The target was a bacterial DUF6036 domain-containing protein, or possibly one domain of it. Its binding site spanned helices, strands and adjoining loops, and mixed charged with hydrophobic side chains.

Target sequence: MNRDFSELLRAFNDHKVDYLVVGAHALAAHGHVRATKDLDVWIRPEIENARRTLQALESYGAPLHDLTEKDLAVPGTVFQIGIPPLRIVILTRIDGVEFAVAWQDRLHTNFGNESAWVISLKHLIANKKASGRPQDLVDVQTIEDGLS

Starting antibody Fv: VH: EVQLQESGPSLVKPSQTLSLTCSVTGDSIKDQPWSWIRKFPGNKLEYMGYIGYDGSTKYHPSLKSRISITRDTSKNQHYLQLSSVTTEDTATYYCANTPQFYWGEGTLVTVSA VL: DIVLTQSPATLSVTPGDSVSLSCRASQSVYIFLHWYQQKSHESPRLLIKYAKMLDSGIPSRFSGSGSGTDFTLSINSVETEDFGMYFCQQSEDTLNTFGGGTKLEIK

Modelled complex:
Amino acid sequence: MNRDFSELLRAFNDHKVDYLVVGAHALAAHGHVRATKDLDVWIRPEIENARRTLQALESYGAPLHDLTEKDLAVPGTVFQIGIPPLRIVILTRIDGVEFAVAWQDRLHTNFGNESAWVISLKHLIANKKASGRPQDLVDVQTIEDGLS
Amino acid sequence: EVQLQESGPSLVKPSQTLSLTCSVTGDSIKDQPWSWIRKFPGNKLEYMGYIGYDGSTKYHPSLKSRISITRDTSKNQHYLQLSSVTTEDTATYYCANTPQFYWGEGTLVTVSA
Amino acid sequence: DIVLTQSPATLSVTPGDSVSLSCRASQSVYIFLHWYQQKSHESPRLLIKYAKMLDSGIPSRFSGSGSGTDFTLSINSVETEDFGMYFCQQSEDTLNTFGGGTKLEIK
Repeated sequence: MNRDFSELLRAFNDHKVDYLVVGAHALAAHGHVRATKDLDVWIRPEIENARRTLQALESYGAPLHDLTEKDLAVPGTVFQIGIPPLRIVILTRIDGVEFAVAWQDRLHTNFGNESAWVISLKHLIANKKASGRPQDLVDVQTIEDGLS
Repeated sequence: EVQLQESGPSLVKPSQTLSLTCSVTGDSIKDQPWSWIRKFPGNKLEYMGYIGYDGSTKYHPSLKSRISITRDTSKNQHYLQLSSVTTEDTATYYCANTPQFYWGEGTLVTVSA
Repeated sequence: DIVLTQSPATLSVTPGDSVSLSCRASQSVYIFLHWYQQKSHESPRLLIKYAKMLDSGIPSRFSGSGSGTDFTLSINSVETEDFGMYFCQQSEDTLNTFGGGTKLEIK
């Protein structure tokens, strides 16, 4: 796990942010490793969680620009920190799954020296099928074939 | 590392309530669903039920009138109570987190007069 | 309630034989079918998760196949430590269920 990614996750944990790691790092947590440039973090789109997320981002040292609690409290916001290969993407929505539903099946796992909340395999598959991009469909096939 | 350990009496008399404790280390019990599973003599496994991270419960229909799963998040423990036991409730009892495939060591409970 | 039916109930083999164990679900569980080995007085040991994914530390002679309702656990060249009980478990429903087990025993 990249050191910047671990520090972001620690800040989220310390500030009790409701979040789920999604995307390729979630795929890796389920045993299906592939190269990626991003850490994708999906947060609960709710005003109290948005406040905690902003506090965590400030503690991490992220440049917030014009980001507000309101932006993070509604589904559909994408906020990026840094550039590849160290880019962190904060999301308030993913395709195919509502946060409250995915949250019920969350997994608590290790990402390097830090613990993190990860989307369940069931909901990761639902997300990738709904997104439907070529890489997402390859990822679903990899999961279904039991390939590492 | 998450570890699960069952504790409680190994012998219970018929008509009594069987009470077991699962102690969890390495994770907070409020963050995961926790299950009770039993293995009968003859090697049949039965999923008894679970308590979710929000404290909600769901039980196997055959046990619904006799089972209670509760928790104490301050002690990081969850509990099984099974009332009105008979000799047919003799089994090895496991606590588990089935989404992450964690199992306790199991504890044998014999129901005998 | 999703019923899992394992067959055969008992399978008698000689070390070195290759075997297949069946698990059939009463309705689709997609890939959410898992295989365990259990020896006397031990906790279940996960072998295969999500129908086909070998768990960490499990020998490659174990493999899983199937999806939906029909699943197979295969053991290529059975070793003496492989004798014991084998169970399938579905997790499609949050109230999980288990198969009745297959006993793998020495002939």

HC and LC mark the binder's heavy- and light-chain residues, numbered sequentially along each chain. All structures and binding effects were computed, not measured. Each variant was built on and compared with the reference, the best design up to that point.

## Variant 1: HC Asp31Ile

HC Asp31Ile greatly weakened predicted binding. In CDR-H1, the aspartate had rested against target Trp117. The isoleucine found no stable partner, and the antibody settled into a different pose. A branched, nonpolar side chain may have suited this spot poorly, though the changed pose made a local cause hard to assign.

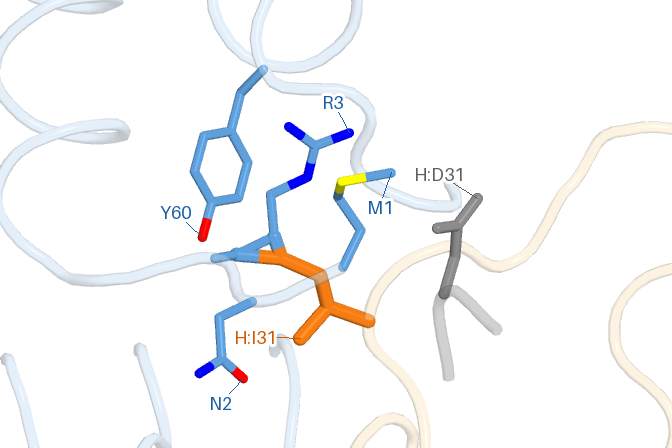
HC Asp31Ile near target Met1, Asn2, Arg3 and Tyr60, with the old binder overlaid on the new pose (old side chain gray, new one orange, target residues blue). Throughout, dashed lines are the polar contacts of just the one model drawn; the text goes by what most predictions agree on, which may be fewer bonds.

## Variant 2: LC Phe32Lys

Once LC Phe32Lys was in the sequence, modelled affinity was far lower. The CDR-L1 phenylalanine had packed against target Lys122, and the variant could not be placed reliably on the target. Trading a ring that can shelter a lysine's hydrocarbon stem for a second positive charge plausibly cost packing and added repulsion.

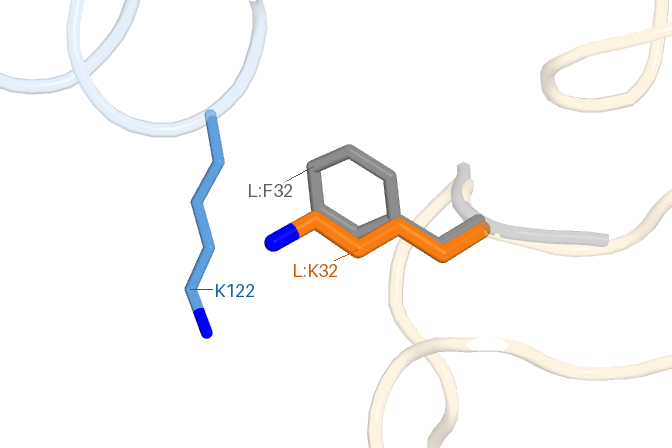
LC Phe32Lys beside target Lys122, with the variant overlaid on the earlier pose.

## Variant 3: LC Phe32Ile

With LC Phe32Ile, the binder was expected to bind much less tightly. Isoleucine still touched target Lys122. Elsewhere, LC Tyr30 gained a hydrogen bond to target Lys129, while LC Met53 lost contact with target Gly31. Hydrophobicity alone appeared insufficient, perhaps because isoleucine lacks the ring's broad, flat face.

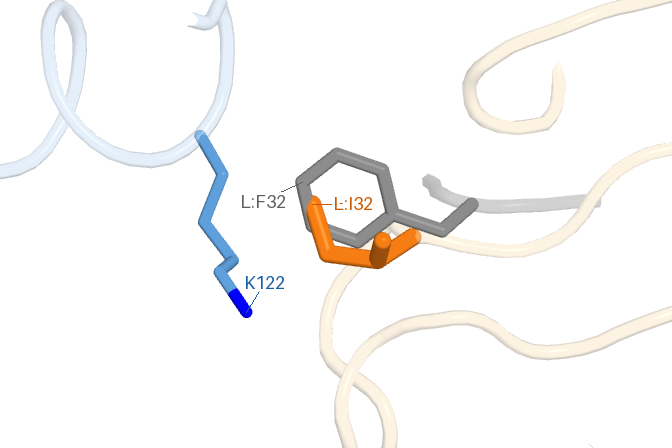
LC Phe32Ile beside target Lys122.

## Variant 4: HC Tyr53Leu and LC Phe32Leu

The computed result for HC Tyr53Leu with LC Phe32Leu was much weaker binding. The CDR-H2 tyrosine had lain against target Gln104 and Arg106, and the phenylalanine against target Lys122. With both rings replaced, no dependable pose emerged, and this variant alone could not apportion the loss.

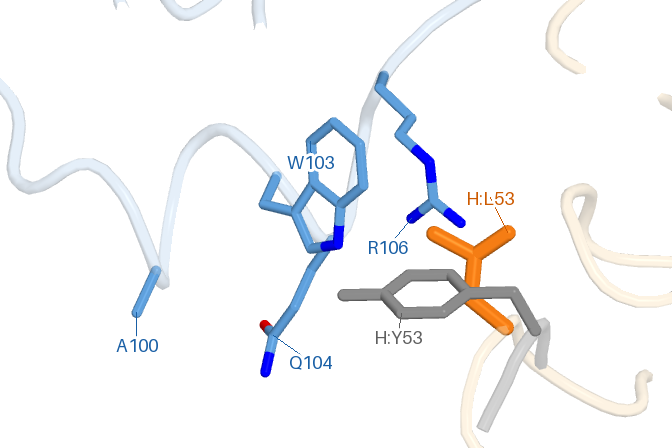
HC Tyr53Leu near target Trp103, Gln104 and Arg106, with the variant overlaid on the earlier pose.

## Variant 5: HC Tyr53Asn and LC Tyr30Glu

Against the reference, HC Tyr53Asn with LC Tyr30Glu lost heavily on predicted binding. LC Tyr30, in CDR-L1, had packed against target Ile125 and Glu144 and hydrogen-bonded to the latter. The variant's placement was uncertain. Glutamate may have repelled target Glu144, and asparagine offered less surface to target Gln104 and Arg106, but the effects were not separated.

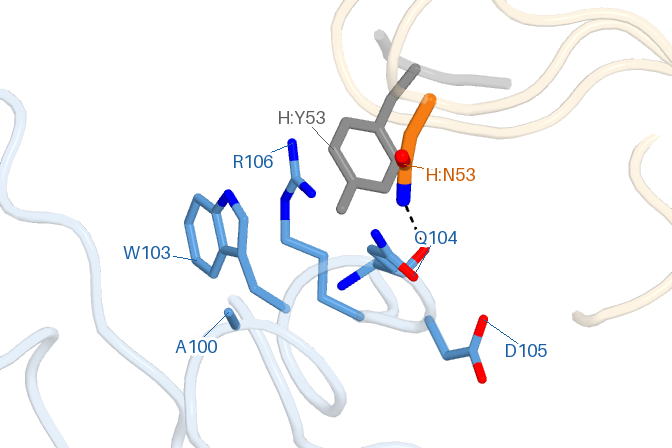
HC Tyr53Asn near target Trp103, Gln104, Asp105 and Arg106.

## Variant 6: HC Gln32Trp

A quick pass on HC Gln32Trp suggested that it badly hurt modelled binding. The CDR-H1 glutamine had only grazed target His108, yet tryptophan left the complex without a convincing pose. So light a contact hardly explained the loss; there may have been too little room for an indole ring.

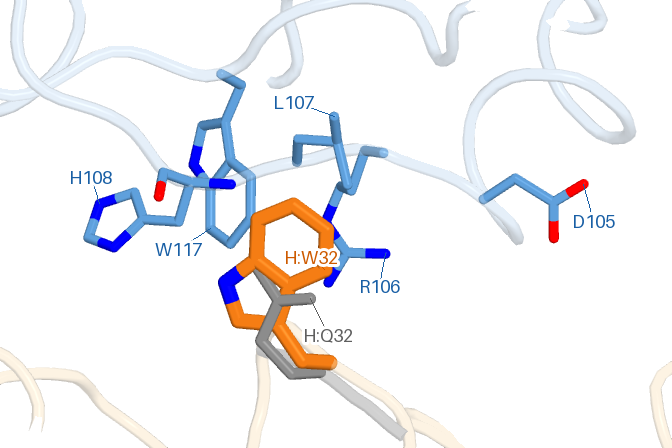
HC Gln32Trp near target Leu107, His108 and Trp117, with the variant overlaid on the earlier pose.

## Variant 7: LC Tyr30Ser

LC Tyr30Ser sharply weakened predicted binding, and no well-defined complex resulted. Serine kept a hydroxyl but probably lacked the reach to bond with target Glu144 and the surface to cover target Ile125. The starting design remained the reference.

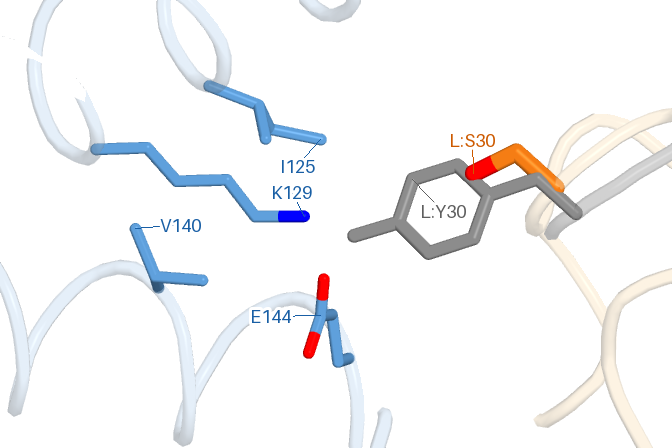
LC Tyr30Ser among target Ile125, Lys129, Val140 and Glu144.

## Variant 8: HC Tyr53Leu

Once HC Tyr53Leu was in the sequence on its own, predicted affinity was higher. Leucine kept the contact with target Arg106 and exchanged target Gln104 for Trp117, plausibly a better partner for a nonpolar side chain. LC Met53 also picked up target Gly146. In hindsight, the loss in variant 4 probably came from LC Phe32Leu, alone or in combination. This variant became the reference.

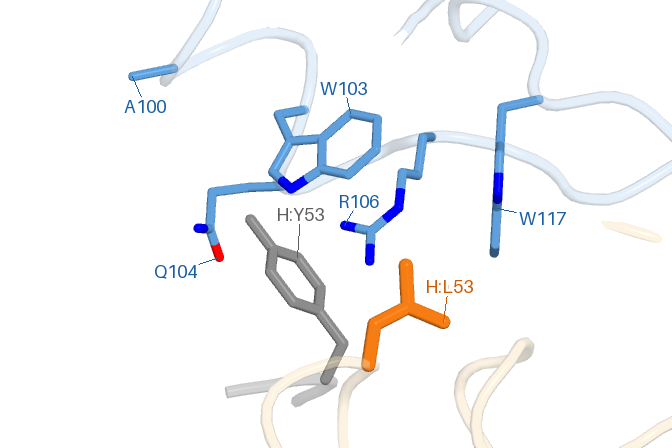
HC Tyr53Leu near target Gln104, Arg106 and Trp117.

## Variant 9: LC Glu92Asp

With LC Glu92Asp, the binder was expected to bind about as tightly. Either acid at this CDR-L3 position formed a salt bridge with target Lys122 and hydrogen-bonded to it through the binder's backbone. The shorter side chain apparently still reached far enough. The reference kept its glutamate.

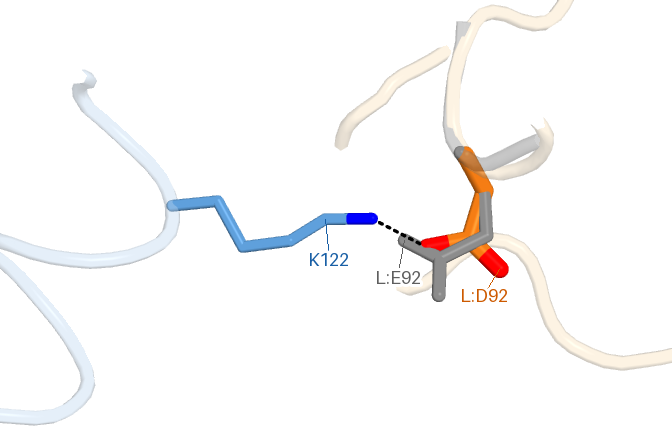
LC Glu92Asp beside target Lys122.

## Variant 10: LC Thr94Lys

The computed result for LC Thr94Lys was tighter binding. The CDR-L3 threonine had made no lasting contact with the target, whereas lysine formed a salt bridge with target Asp105. Its length and positive charge likely explained the gain, and the mutation joined HC Tyr53Leu in the reference.

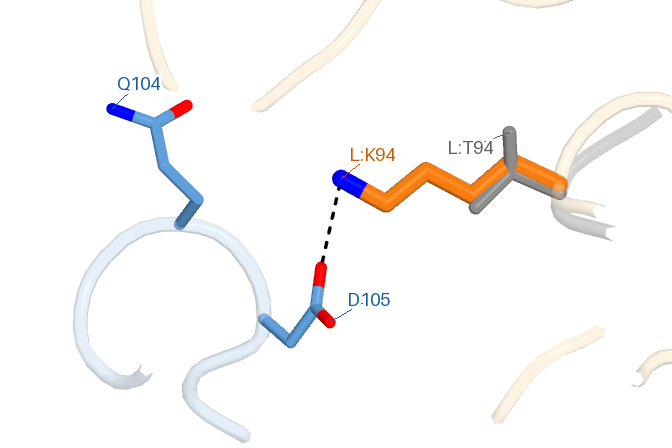
LC Thr94Lys near target Gln104 and Asp105.

## Variant 11: HC Leu53Tyr

Against the reference, the reversion HC Leu53Tyr roughly tied on predicted binding. Tyrosine retained leucine's contacts with target Arg106 and Trp117, added target Gln104, and hydrogen-bonded to the backbone of target Arg106. HC Ile29 gained packing against target His108, and HC Gln100 against target Leu107.

In exchange, target His108 lost its hydrogen bonds with HC Asp27 and HC Gln32 and its packing with HC Asp31. These changes may have cancelled out, and leucine's earlier advantage seemed to depend on the surrounding sequence. Leucine stayed in the reference.

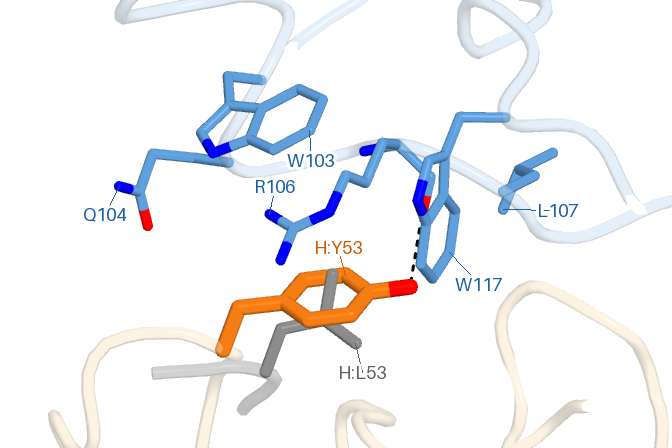
HC Leu53Tyr near target Gln104, Arg106, Leu107 and Trp117.

## Variant 12: HC Asp31Asn and LC Tyr50His

A quick pass on HC Asp31Asn with LC Tyr50His suggested that the pair helped modelled binding. Asparagine sat against target His108 and Trp117, as aspartate had in the reference, and the CDR-L2 histidine took over tyrosine's contact with target Leu121. The unchanged contacts did not explain the gain, and neither mutation was tried alone. Both were carried forward.

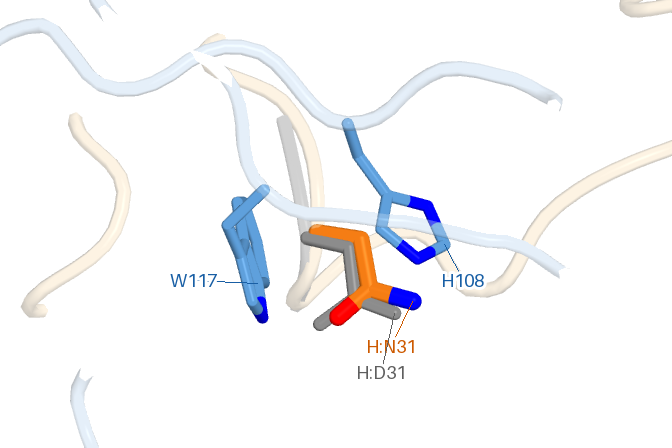
HC Asp31Asn beside target His108 and Trp117.

## Variant 13: LC Phe32Val

LC Phe32Val weakened predicted binding. Valine did not maintain the ring's contact with target Lys122, and LC Glu92 lost both its salt bridge and its backbone hydrogen bond to that lysine. The phenylalanine may therefore have helped position the lysine for its polar partner. It stayed in the reference.

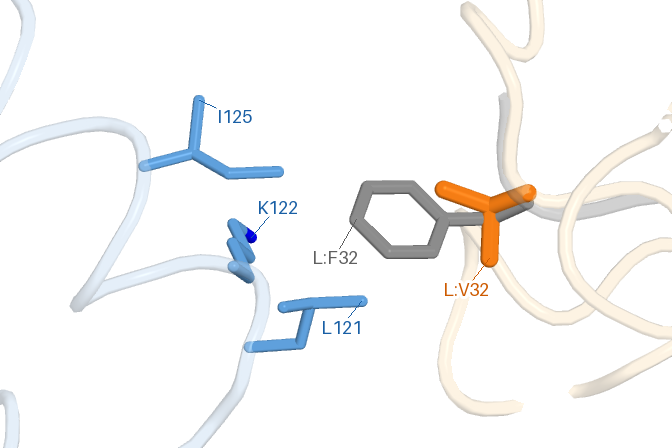
LC Phe32Val near target Leu121, Lys122 and Ile125.

## Variant 14: LC Tyr30Arg

Once LC Tyr30Arg was in the sequence, computed affinity was far lower. Arginine could in principle have paired with target Glu144, but the variant had no trustworthy pose. Opposite charge seemed a poor substitute for a ring that both covered target Ile125 and presented a hydroxyl to the glutamate. The mutation was dropped.

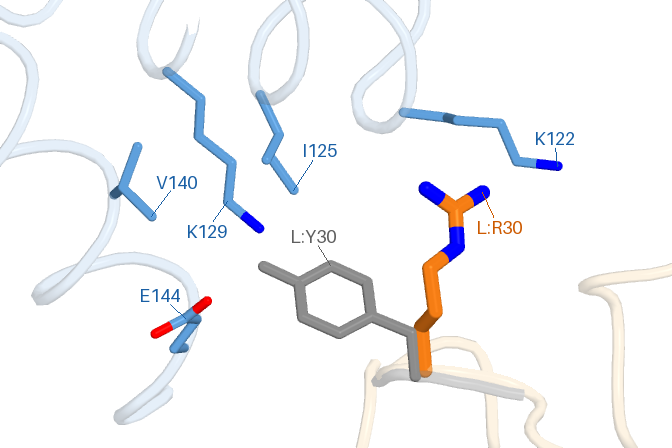
LC Tyr30Arg near target Ile125, Lys129 and Glu144, with the variant overlaid on the earlier pose.

## Variant 15: HC Pro99Leu

With HC Pro99Leu, the binder was expected to bind about as tightly as before. The CDR-H3 proline had merely brushed target Leu107, and leucine made no persistent contact. The position appeared to contribute little either way, and the reference was unchanged.

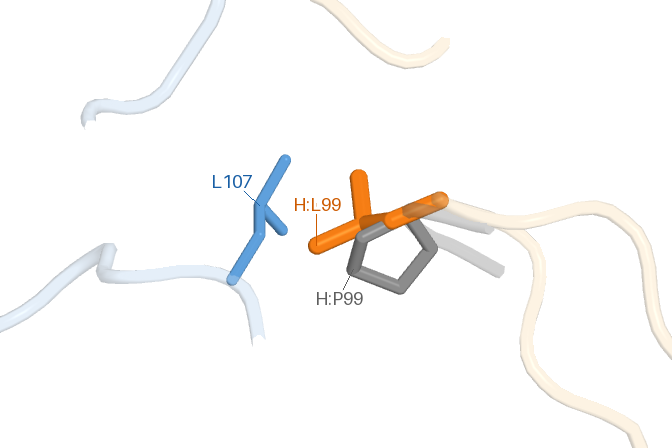
HC Pro99Leu near target Leu107.

## Final design

The best design was variant 12, which carried HC Asp31Asn, HC Tyr53Leu, LC Tyr50His and LC Thr94Lys. It was predicted to bind far better than the starting antibody, with a confidently modelled interface.

Final sequence: VH: EVQLQESGPSLVKPSQTLSLTCSVTGDSIKNQPWSWIRKFPGNKLEYMGYIGLDGSTKYHPSLKSRISITRDTSKNQHYLQLSSVTTEDTATYYCANTPQFYWGEGTLVTVSA VL: DIVLTQSPATLSVTPGDSVSLSCRASQSVYIFLHWYQQKSHESPRLLIKHAKMLDSGIPSRFSGSGSGTDFTLSINSVETEDFGMYFCQQSEDKLNTFGGGTKLEIK

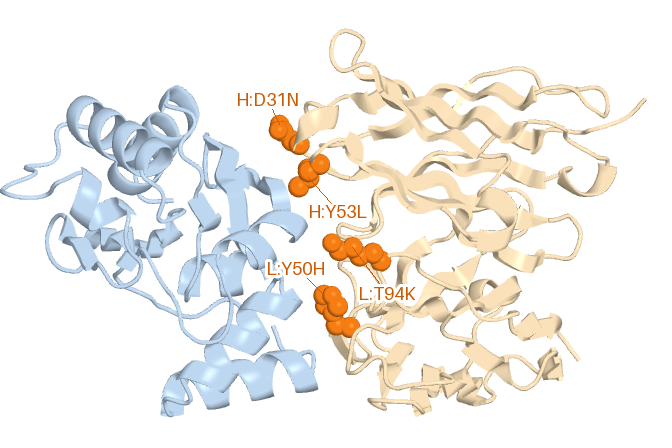
The whole final complex, with the target pale blue, the binder pale orange and the side chains that differ from the start as orange spheres.

## What the predictions favored

On the light chain, the predictions favored two aromatic residues against the target's helices: LC Tyr30 at target Ile125 and Glu144, and LC Phe32 at target Lys122. They also favored complementary charges in CDR-L3, with either acid at LC position 92 facing target Lys122 and LC Lys94 reaching target Asp105. In CDR-L2, LC His50 met target Leu121, while LC Lys52 and LC Met53 made further contacts but were never varied.

On the heavy chain, they favored leucine or tyrosine at position 53, against target Arg106, and polar CDR-H1 residues around target His108. HC Asp27 and HC Gln32 supplied hydrogen bonds there, and HC Asn31, favored jointly with LC His50, added packing that extended to target Trp117.

The predictions argued against small, aliphatic or charged replacements for the two CDR-L1 rings, as every variant that altered either one fared worse. They also argued against the hydrophobic residues tried in CDR-H1, isoleucine at HC position 31 and tryptophan at HC position 32.